# Editing a nanobody against ribosomal protein bL21

The target was bL21, a protein of the large ribosomal subunit of Ehrlichia canis.

Target sequence: MFAVVETGGKQYKVKEQDVIRIEKLNASVGEEVTLSNVIALTDVNNNIVFTQSATVTASVLEQCRNDKIIIFKKKRRKNYRRKNGHRQYMTVLRVIKINNME

The site of interest centred on the target strand from Glu31 to Leu35 and the loop residues Ser36 and Asn37 that follow it. Around these lay Thr7, Thr57 and Lys97 in strands, and Leu25, Asn26, Ala27 and Glu102 in loops.

Starting nanobody (VHH): QVQLVESGGALVQPGGSLRLSCAASGFTRPIEYDRWYRQAPGKEREWVAGIRVRSGSTSYEDSVKGRFTISRDDARNTVYLQMNSLKPEDTAVYYCAKYVPISENVYLIYWGQGTQVTVSS

Backbone model:
């Protein structure tokens, strides 16, 4: 079973045990979060399953900053000063359970 | 440090009443929902009742409607579950949970350790 969850203006297709990187949440490593904006559920055959109150429960694995691309561009572009890196903070989640009723 | 402590679980006879409480400490962010869950032996944890903190709006699982009442003491940040007309089927460990919004449609969930309710003659 897969769920499509929307958070931070982006959509993520997830199943149990998936690890996703989303826009930063104000939560600590090891804490449990619930993502309540599930816009679709699909079975293993990609058939849409109707849902009225689905949620995705996940645990916080890491709070990190994604500046890998920024560092790489900084070393390889001759117009180094024209492109300031943006430090984007991310939360890494492990999906624990997809709930079809809360 | 956040702590939730349930209390009030006991052994009671069918038809009896209990009042569970869940005392909270260490919260620094607003709570949006309080909920009670229960887990009977060999079964998955199930939702029992909920209250939205701001509005006071309550909701109940069908099997407990009319028998159970959820309420809050906002000054003490404590939630209660009044359980009347208890049945053997209500035997379970009861957990409180507090939901803290941290983003649109995203909540932190804090769980208590549970309190045992046993309904038996």
């Amino acid at each position: 079973m897969f769920a499509v969850v929307e958070t931070g203006g982006k959509q993520y297709k997830v199943k149990e045990q998936d690890v996703i990187r989303i826009e930063k949440l104000n939560a600590s490593v090891g804490e449990e979060v619930t993502l309540s904006n599930v816009i679709a559920l699909t079975d293993v055959n990609n058939n849409i399953v109707f849902t009225q109150s689905a949620t995705v429960t996940a645990s916080v694995l890491e709070q990190c900053r994604n500046d890998k691309i920024i560092i790489f561009k900084k070393k390889r572009r001759k117009n180094y000063r024209r492109k300031n890196g943006h430090r984007q903070y991310m939360t890494v989640l492990r999906v624990i359970k997809i709930n079809n009723m809360e | 440090q956040v702590q939730l402590v349930e209390s009030g679980g006991a052994l009671v006879q069918p038809g009896g009443s209990l009042r569970l409480s869940c005392a909270a400490s260490g919260f620094t962010r607003p709570i949006e929902y309080d909920r009670w869950y229960r887990q009977a032996p060999g079964k998955e944890r199930e939702w029992v009742a909920g209250i939205r903190v701001r509005s006071g709006s309550t909701s109940y699982e069908d099997s407990v409607k009319g028998r159970f009442t959820i309420s809050r003491d906002d000054a003490r940040n404590t939630v209660y579950l009044q359980m009347n007309s208890l049945k053997p089927e209500d035997t379970a460990v009861y957990y409180c949970a507090k939901y803290v919004p941290i983003s649109e449609n995203v909540y932190l969930i804090y769980w208590g350790q549970g309190t045992q309710v046993t309904v038996s003659s």

This binder had no reliable predicted placement on the target. Each candidate was made from, and compared with, the best design up to that point, called the parent sequence. Residues are numbered sequentially along each chain, without an antibody scheme. All structures and binding outcomes were computed, and none was checked by experiment.

## 1. Y107D

The first edit replaced Tyr107 in CDR3 with aspartate. Without a settled starting complex, the tyrosine had no assignable contacts. Predicted affinity rose sharply, and this candidate became the parent sequence.

The binder now docked, with the backbone of Asp107 hydrogen-bonded to that of target Thr34. On either side, binder Asn105 and Ile109 made backbone bonds to target Ser36 and Glu32, an alternating pattern typical of antiparallel strands. Since Asp107 bonded through its main chain, the gain may have come from exchanging a bulky ring for a small polar group that let the backbones meet.

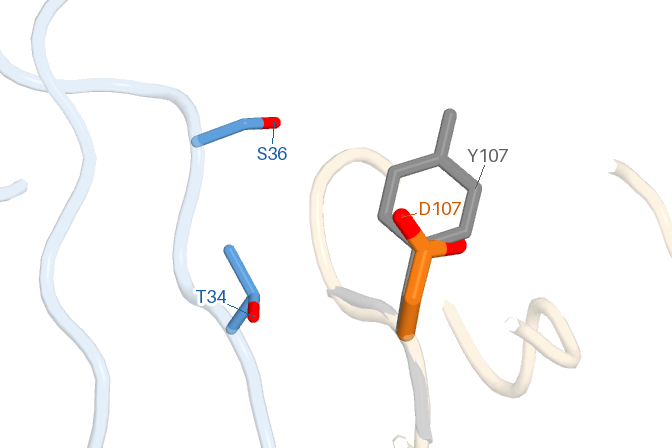
Y107D beside target Thr34 and Ser36, with the old side chain in gray, the new one in orange and target residues in blue. The close-ups each come from a single predicted structure, whose polar contacts are dashed; the description keeps to bonds found in a majority of the models.

## 2. Y33L and N105G

Tyr33 in CDR1 had no persistent target contact, whereas Asn105 in CDR3 hydrogen-bonded to target Ser36 and rested against Ser36 and Asn37. With leucine and glycine in their places, predicted affinity was essentially unchanged, and the parent sequence stayed.

Leu33 found no steady partner either. Gly105 kept the backbone bonding to Ser36 while giving up the side-chain contacts. Binder Ile102 settled against target Leu25, and Ile109 traded contact with target Val33 for Thr34. The preserved backbone pairing probably mattered more than these shifts.

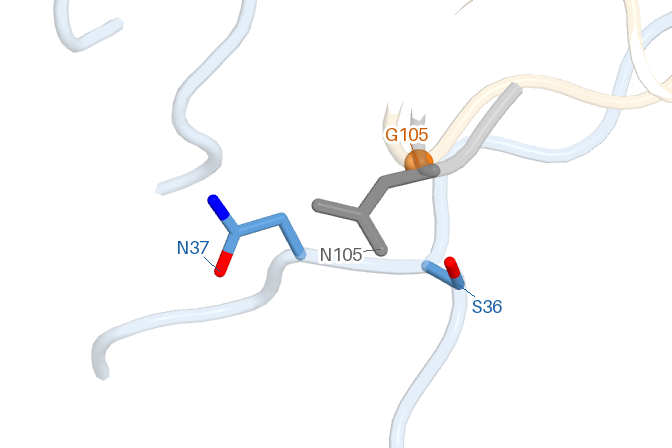
N105G beside target Ser36 and Asn37.

## 3. E104P and N105G

Here proline replaced binder Glu104, which had no lasting contact, and glycine again removed the Asn105 side chain from target Ser36 and Asn37. The candidate was expected to bind about as well as the parent sequence and was not kept. Pro104 did not engage the target, and Gly105 still bonded to Ser36, suggesting that the loop could accept a rigid residue just before its paired segment.

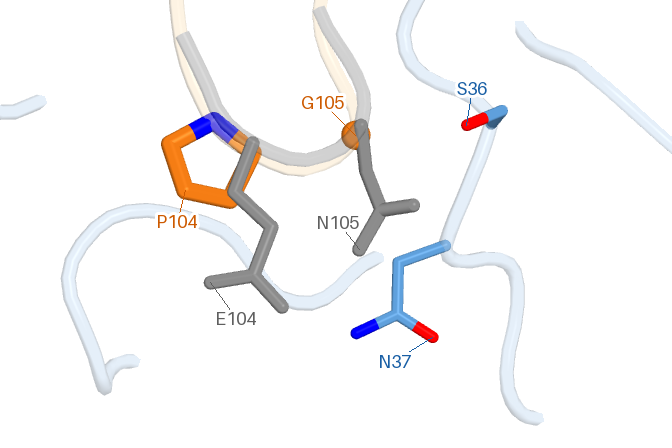
N105G and E104P with target Ser36 and Asn37.

## 4. R35Y and I109Y

Tyrosines replaced Arg35 in CDR1, which formed a salt bridge with target Glu102, and Ile109 in CDR3, which paired with the backbone of target Glu32 and lay against Glu32 and Val33. Predicted affinity fell steeply, and the edits were dropped. No dependable complex remained. An aromatic ring at 109 may have crowded the paired strands, though its effect could not be separated from the loss of the arginine.

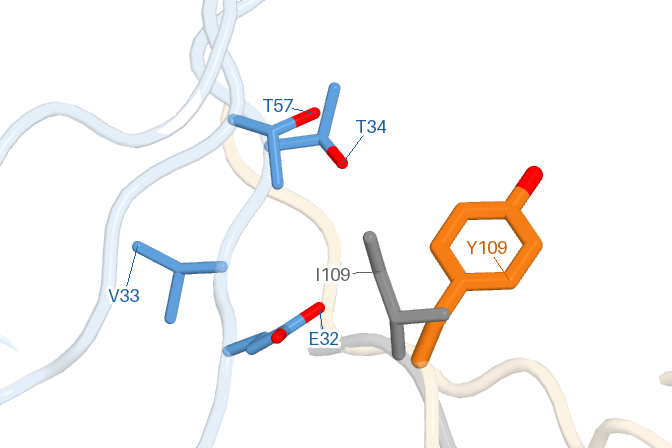
I109Y with target Glu32, Val33, Thr34 and Thr57.

## 5. R35D and I109S

The same binder positions changed again: aspartate reversed the charge facing target Glu102, and serine shortened the side chain lying on target Glu32 and Val33. Predicted affinity held about level, leaving the parent sequence in place.

Ser109 kept the backbone bond to Glu32 and added a hydrogen bond to target Thr34, while Asp35 only grazed target Met101. Binder Tyr37 met target Asn99, and binder Glu44 reached target Met1 and Asn100, although Trp111 lost its hydrogen bond to target Glu32. The salt bridge thus appeared replaceable, perhaps because the new contacts compensated.

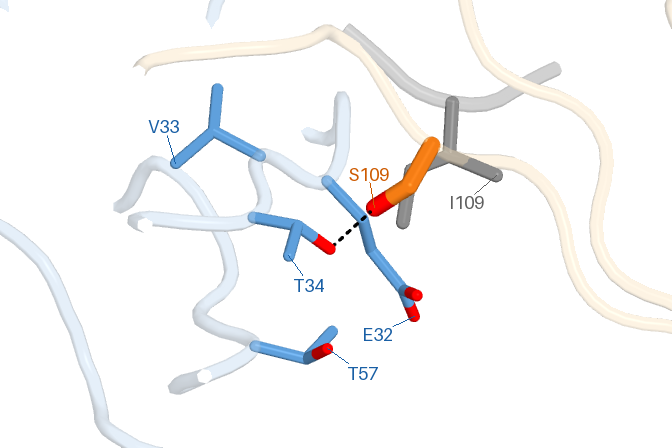
I109S with target Glu32, Val33, Thr34 and Thr57.

## 6. N105G

This candidate carried only the glycine edit, removing the binder side chain that touched target Ser36 and Asn37. It was expected to be neither a stronger nor a weaker binder, and was set aside. Gly105 retained the backbone bonding to Ser36, so the asparagine side chain apparently contributed little on balance.

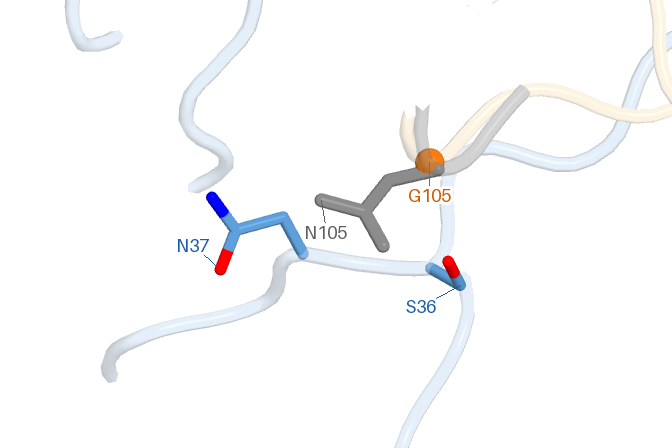
The single edit N105G next to target Ser36 and Asn37.

## 7. Y33P and D107Y

Proline replaced binder Tyr33, which had no stable contact, and tyrosine returned in place of Asp107, the backbone partner of target Thr34. The result was expected to be a much weaker binder and was discarded. It could no longer be placed reliably. Tyr107 had behaved this way in the starting design, although the proline might also have distorted CDR1.

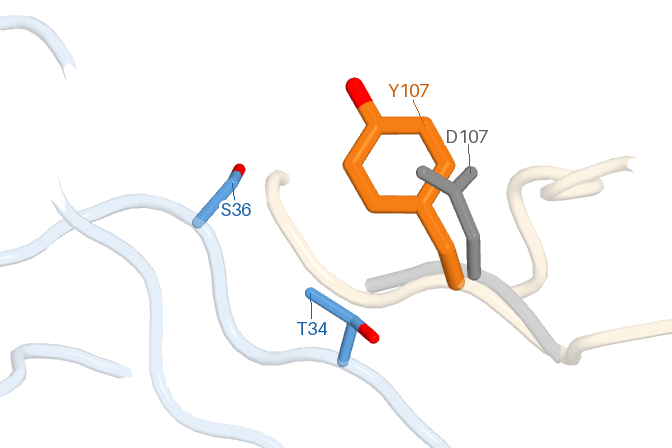
D107Y beside target Thr34 and Ser36.

## 8. E32R and N105G

The binder's own Glu32, a CDR1 residue without a steady target contact, became arginine, and Asn105, facing target Ser36 and Asn37, became glycine. Predicted affinity rose slightly, and both edits entered the parent sequence.

Gly105 bonded to Ser36 as before, and Arg32 made no lasting contact. Because N105G alone had been neutral, the small gain pointed to E32R, at least in this combination. The contacts did not explain it, though a more positive binder might suit this acidic site at a distance.

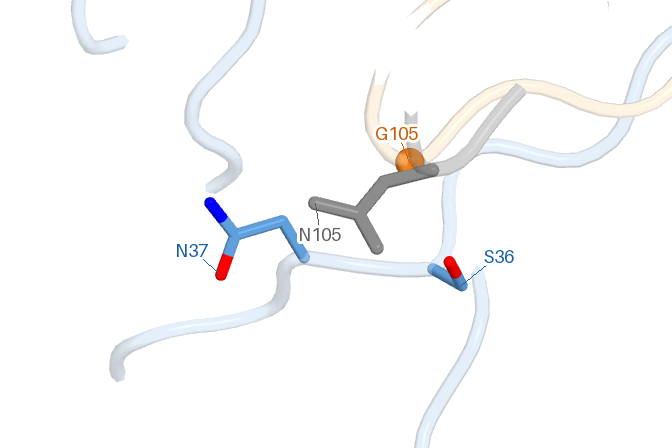
N105G facing target Ser36 and Asn37.

## 9. V106Q and I109V

Binder Val106 sat against a hydrophobic patch formed by target Leu25, Val33 and Leu35. It became glutamine, while Ile109, on target Glu32 and Val33, was trimmed to valine. A large fall in predicted affinity followed, and neither edit was kept. With no trustworthy pose to inspect, one plausible cause was a polar amide fitting poorly on that patch, but reduced packing at 109 could have contributed.

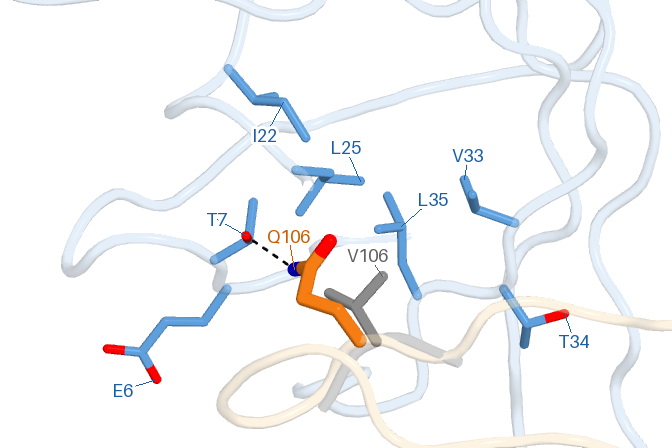
V106Q among target residues including Thr7, Leu25, Val33 and Leu35.

## 10. V106L

Leucine alone replaced binder Val106, offering target Leu25, Val33 and Leu35 a slightly larger hydrophobic group. Predicted affinity fell a long way, so valine stayed. The binder lost its defined placement, indicating that hydrophobicity was not enough here. Valine branches at its beta carbon and favors an extended backbone, whereas leucine branches farther out, where its bulk may have fitted the patch badly.

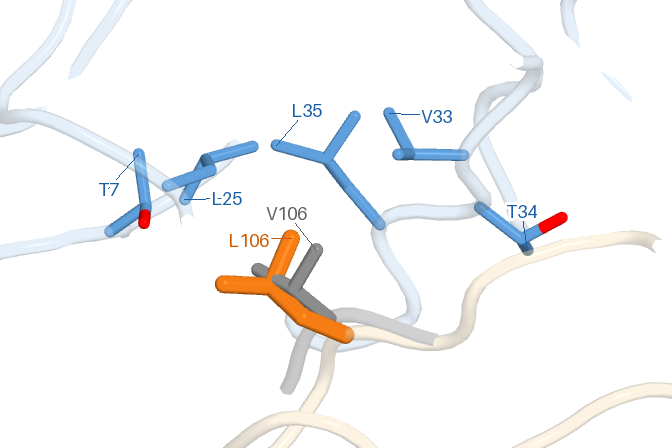
V106L with target Thr7, Leu25, Val33, Thr34 and Leu35.

## 11. D107T and L108F

Threonine replaced binder Asp107, paired with target Thr34, and phenylalanine replaced Leu108, which leaned on target Glu31. This candidate was expected to bind far more weakly and went no further. No convincing complex emerged. Threonine generally suits strands, so the trouble may have been the larger ring at 108 or the loss of something particular to aspartate.

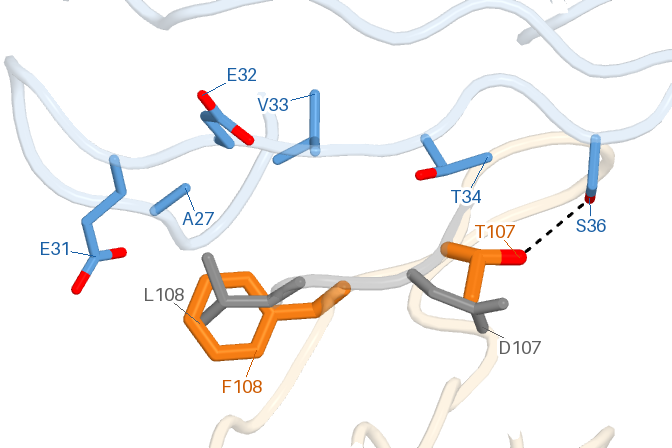
L108F and D107T along target Glu31 to Thr34, with Ala27 and Ser36.

## 12. D107H and L108Y

The same binder pair, facing target Thr34 and Glu31, became histidine and tyrosine. Predicted affinity dropped heavily, and the parent sequence was retained. The pose was too uncertain for contacts to be read. An aromatic residue at 108 was common to this candidate and the previous one, which suggested limited room there, but both had also lost Asp107.

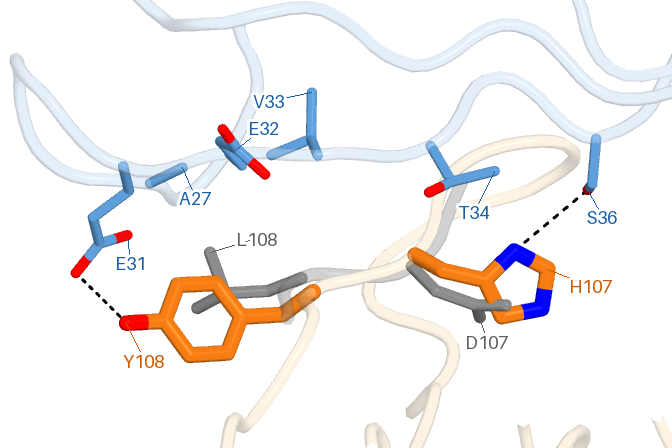
D107H and L108Y along target Glu31 to Thr34, with Ala27 and Ser36.

## 13. G105N and D107Y

These edits restored the starting residues at binder Gly105 and Asp107, whose backbones bonded to target Ser36 and Thr34. The prediction was for a far weaker binder, which was not carried forward. Like the starting design, it lacked a settled pose. Asn105 had been compatible with docking earlier, so Tyr107 was the likelier cause, and binder Arg32 evidently could not make up for it.

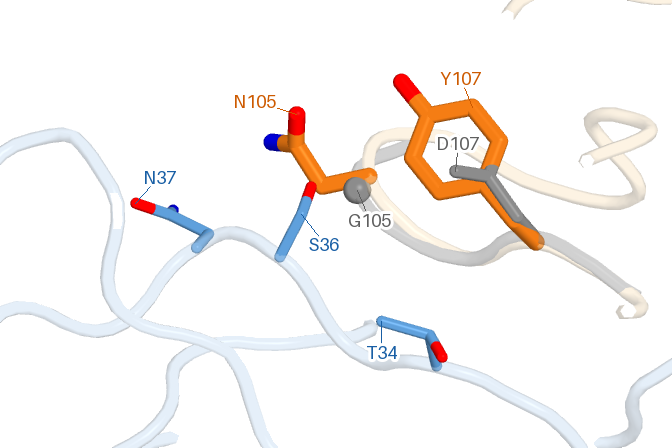
G105N and D107Y with target Thr34, Ser36 and Asn37.

## 14. Y33P and G105N

Binder Tyr33, still without a regular target partner, became proline, and Gly105, bonded to target Ser36, reverted to asparagine. Predicted affinity fell sharply, and both edits were rejected. The placement became unreliable even with Asp107 present. Since Asn105 and Leu33 had each been tolerated in earlier candidates, suspicion fell on proline, which restricts the backbone and removes an amide hydrogen. It may have disturbed the fold supporting CDR3.

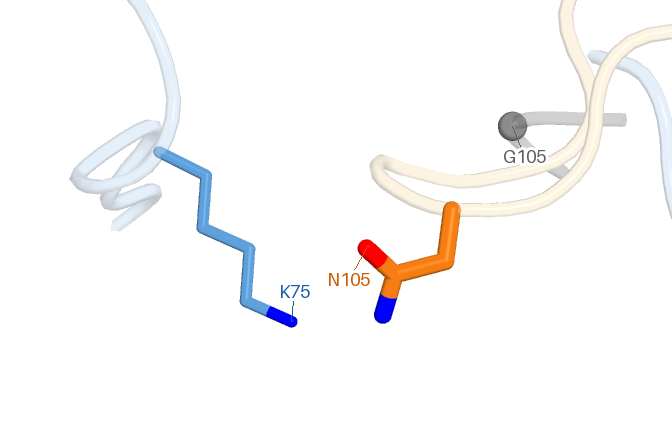
G105N with target Lys75, shown with the old binder superimposed on the new pose.

## 15. Y99N and D107H

Asparagine replaced Tyr99 in CDR3, which only brushed target Thr34, and histidine replaced Asp107, that threonine's backbone partner. Predicted affinity fell clearly, though less than in candidate 12, and the parent sequence stood.

His107 kept the backbone bond, and Asn99 still brushed Thr34. However, binder Arg35 lost its salt bridge and Ile109 its packing against target Glu32. New hydrogen bonds, from binder Arg29 to the backbone of target Asn26 and from binder Tyr33 and Ser59 to target Glu102, apparently did not compensate. A ring at 107 could therefore coexist with pairing, and either edit might have caused the decline.

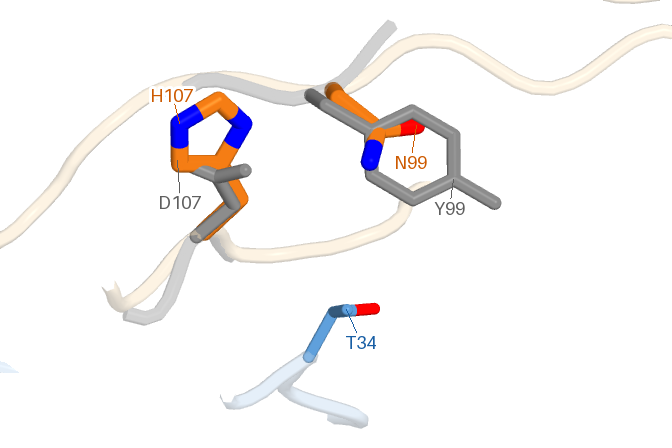
D107H and Y99N around target Thr34.

## 16. V106K and I109N

Lysine replaced binder Val106 on the patch of target Leu25, Val33 and Leu35, and asparagine replaced Ile109 against target Glu32 and Val33. Predicted affinity scarcely moved, and the candidate was not adopted.

Lys106 lay against target Thr7, Leu25 and Leu35 and hydrogen-bonded to Thr7. Its unbranched chain probably supplied hydrophobic contact while carrying the amine to a polar partner. Asn109 kept the backbone pairing and packing with Glu32, adding hydrogen bonds to target Glu32 and Thr34 and to the backbone of Val33 and Thr34. Binder Arg35 lost its salt bridge but joined Trp47 against target Met101, and Tyr99 packed against Thr34. These gains may have offset a cost at 106, so lysine alone was not shown to be harmless.

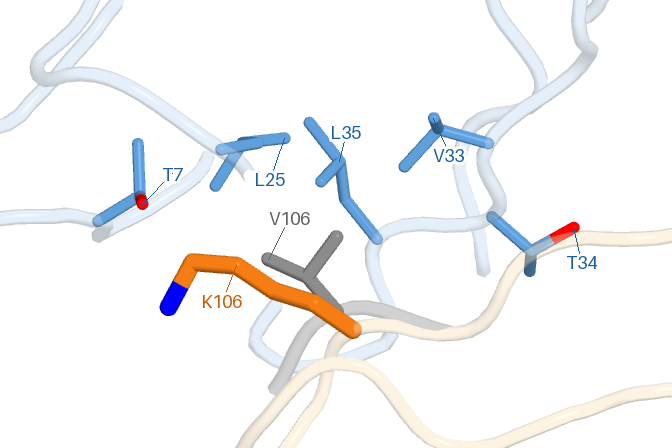
V106K with target Thr7, Leu25, Val33, Thr34 and Leu35.

## 17. R35N and L108R

Binder Arg35, the partner of target Glu102, became asparagine, and Leu108, resting on target Glu31, became arginine. A much weaker binder was predicted, and the edits were left behind. No credible pose remained, so there was no evidence that Arg108 paired with the nearby glutamate. Other candidates had tolerated losing the Arg35 salt bridge, which made the change at 108 the likelier, though unproven, cause.

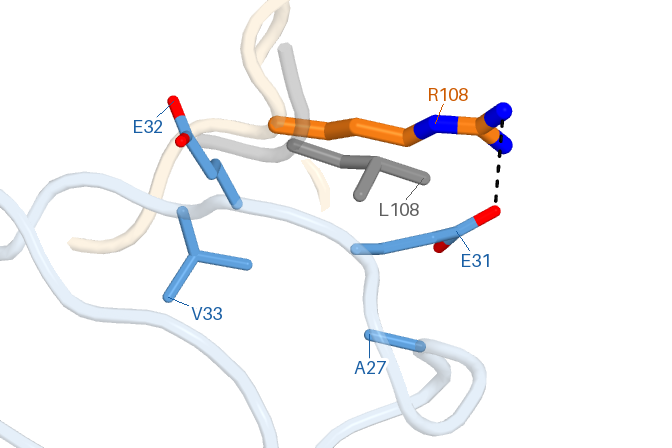
L108R with target Ala27, Glu31, Glu32 and Val33.

## 18. S57A and S103A

Alanines replaced Ser57 in CDR2, which had no consistent target contact, and Ser103 in CDR3, which lightly touched target Leu25. Predicted affinity rose a little, and both edits were kept. Ala57 still had no steady partner, and Ala103 only skimmed Leu25. The contacts did not account for the gain, and neither edit could be credited alone.

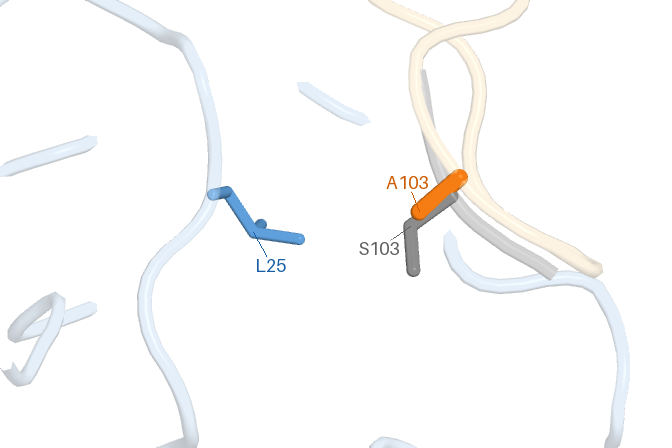
S103A near target Leu25.

## The final design and what the target favors

Candidate 18 was the best design overall, carrying E32R, S57A, S103A, N105G and Y107D.

Final sequence: QVQLVESGGALVQPGGSLRLSCAASGFTRPIRYDRWYRQAPGKEREWVAGIRVRSGATSYEDSVKGRFTISRDDARNTVYLQMNSLKPEDTAVYYCAKYVPIAEGVDLIYWGQGTQVTVSS

It was expected to be a far stronger binder than the starting nanobody, although its interface was modelled with only moderate confidence.

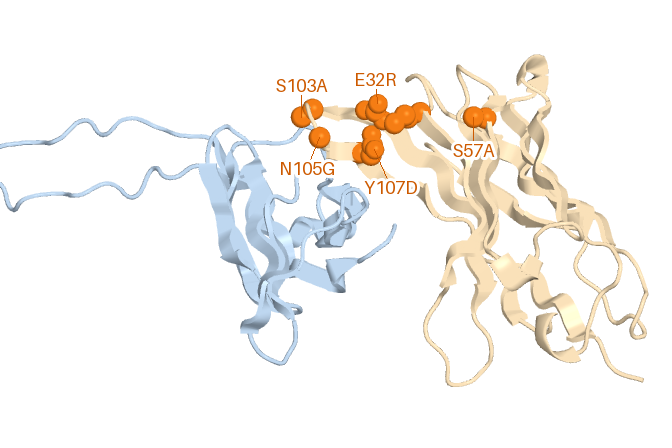
The whole final complex, with the target in pale blue, the binder in pale orange and side chains that differ from the start as orange spheres.

The predictions favored a CDR3 running alongside the target strand, with binder positions 105, 107 and 109 bonded backbone to backbone with target Ser36, Thr34 and Glu32. Aspartate was the best residue tried at 107, while glycine and asparagine served about equally at 105. Position 109 accepted isoleucine for packing or, in paired edits, a small polar residue that hydrogen-bonded to Thr34.

Between these positions, the predictions favored compact valine at 106, against target Leu25, Val33 and Leu35, and leucine at 108, against target Glu31. Lysine at 106 was tolerated in its only test, alongside Asn109. Binder Arg35 and Trp111 added polar contacts to target Glu102 and Glu32, but these seemed replaceable.

The clearest things to avoid were tyrosine at 107 and leucine at 106. On the less certain evidence of paired edits, the predictions also disfavored glutamine at 106, aromatic residues or arginine at 108, tyrosine at 109, and proline at binder position 33.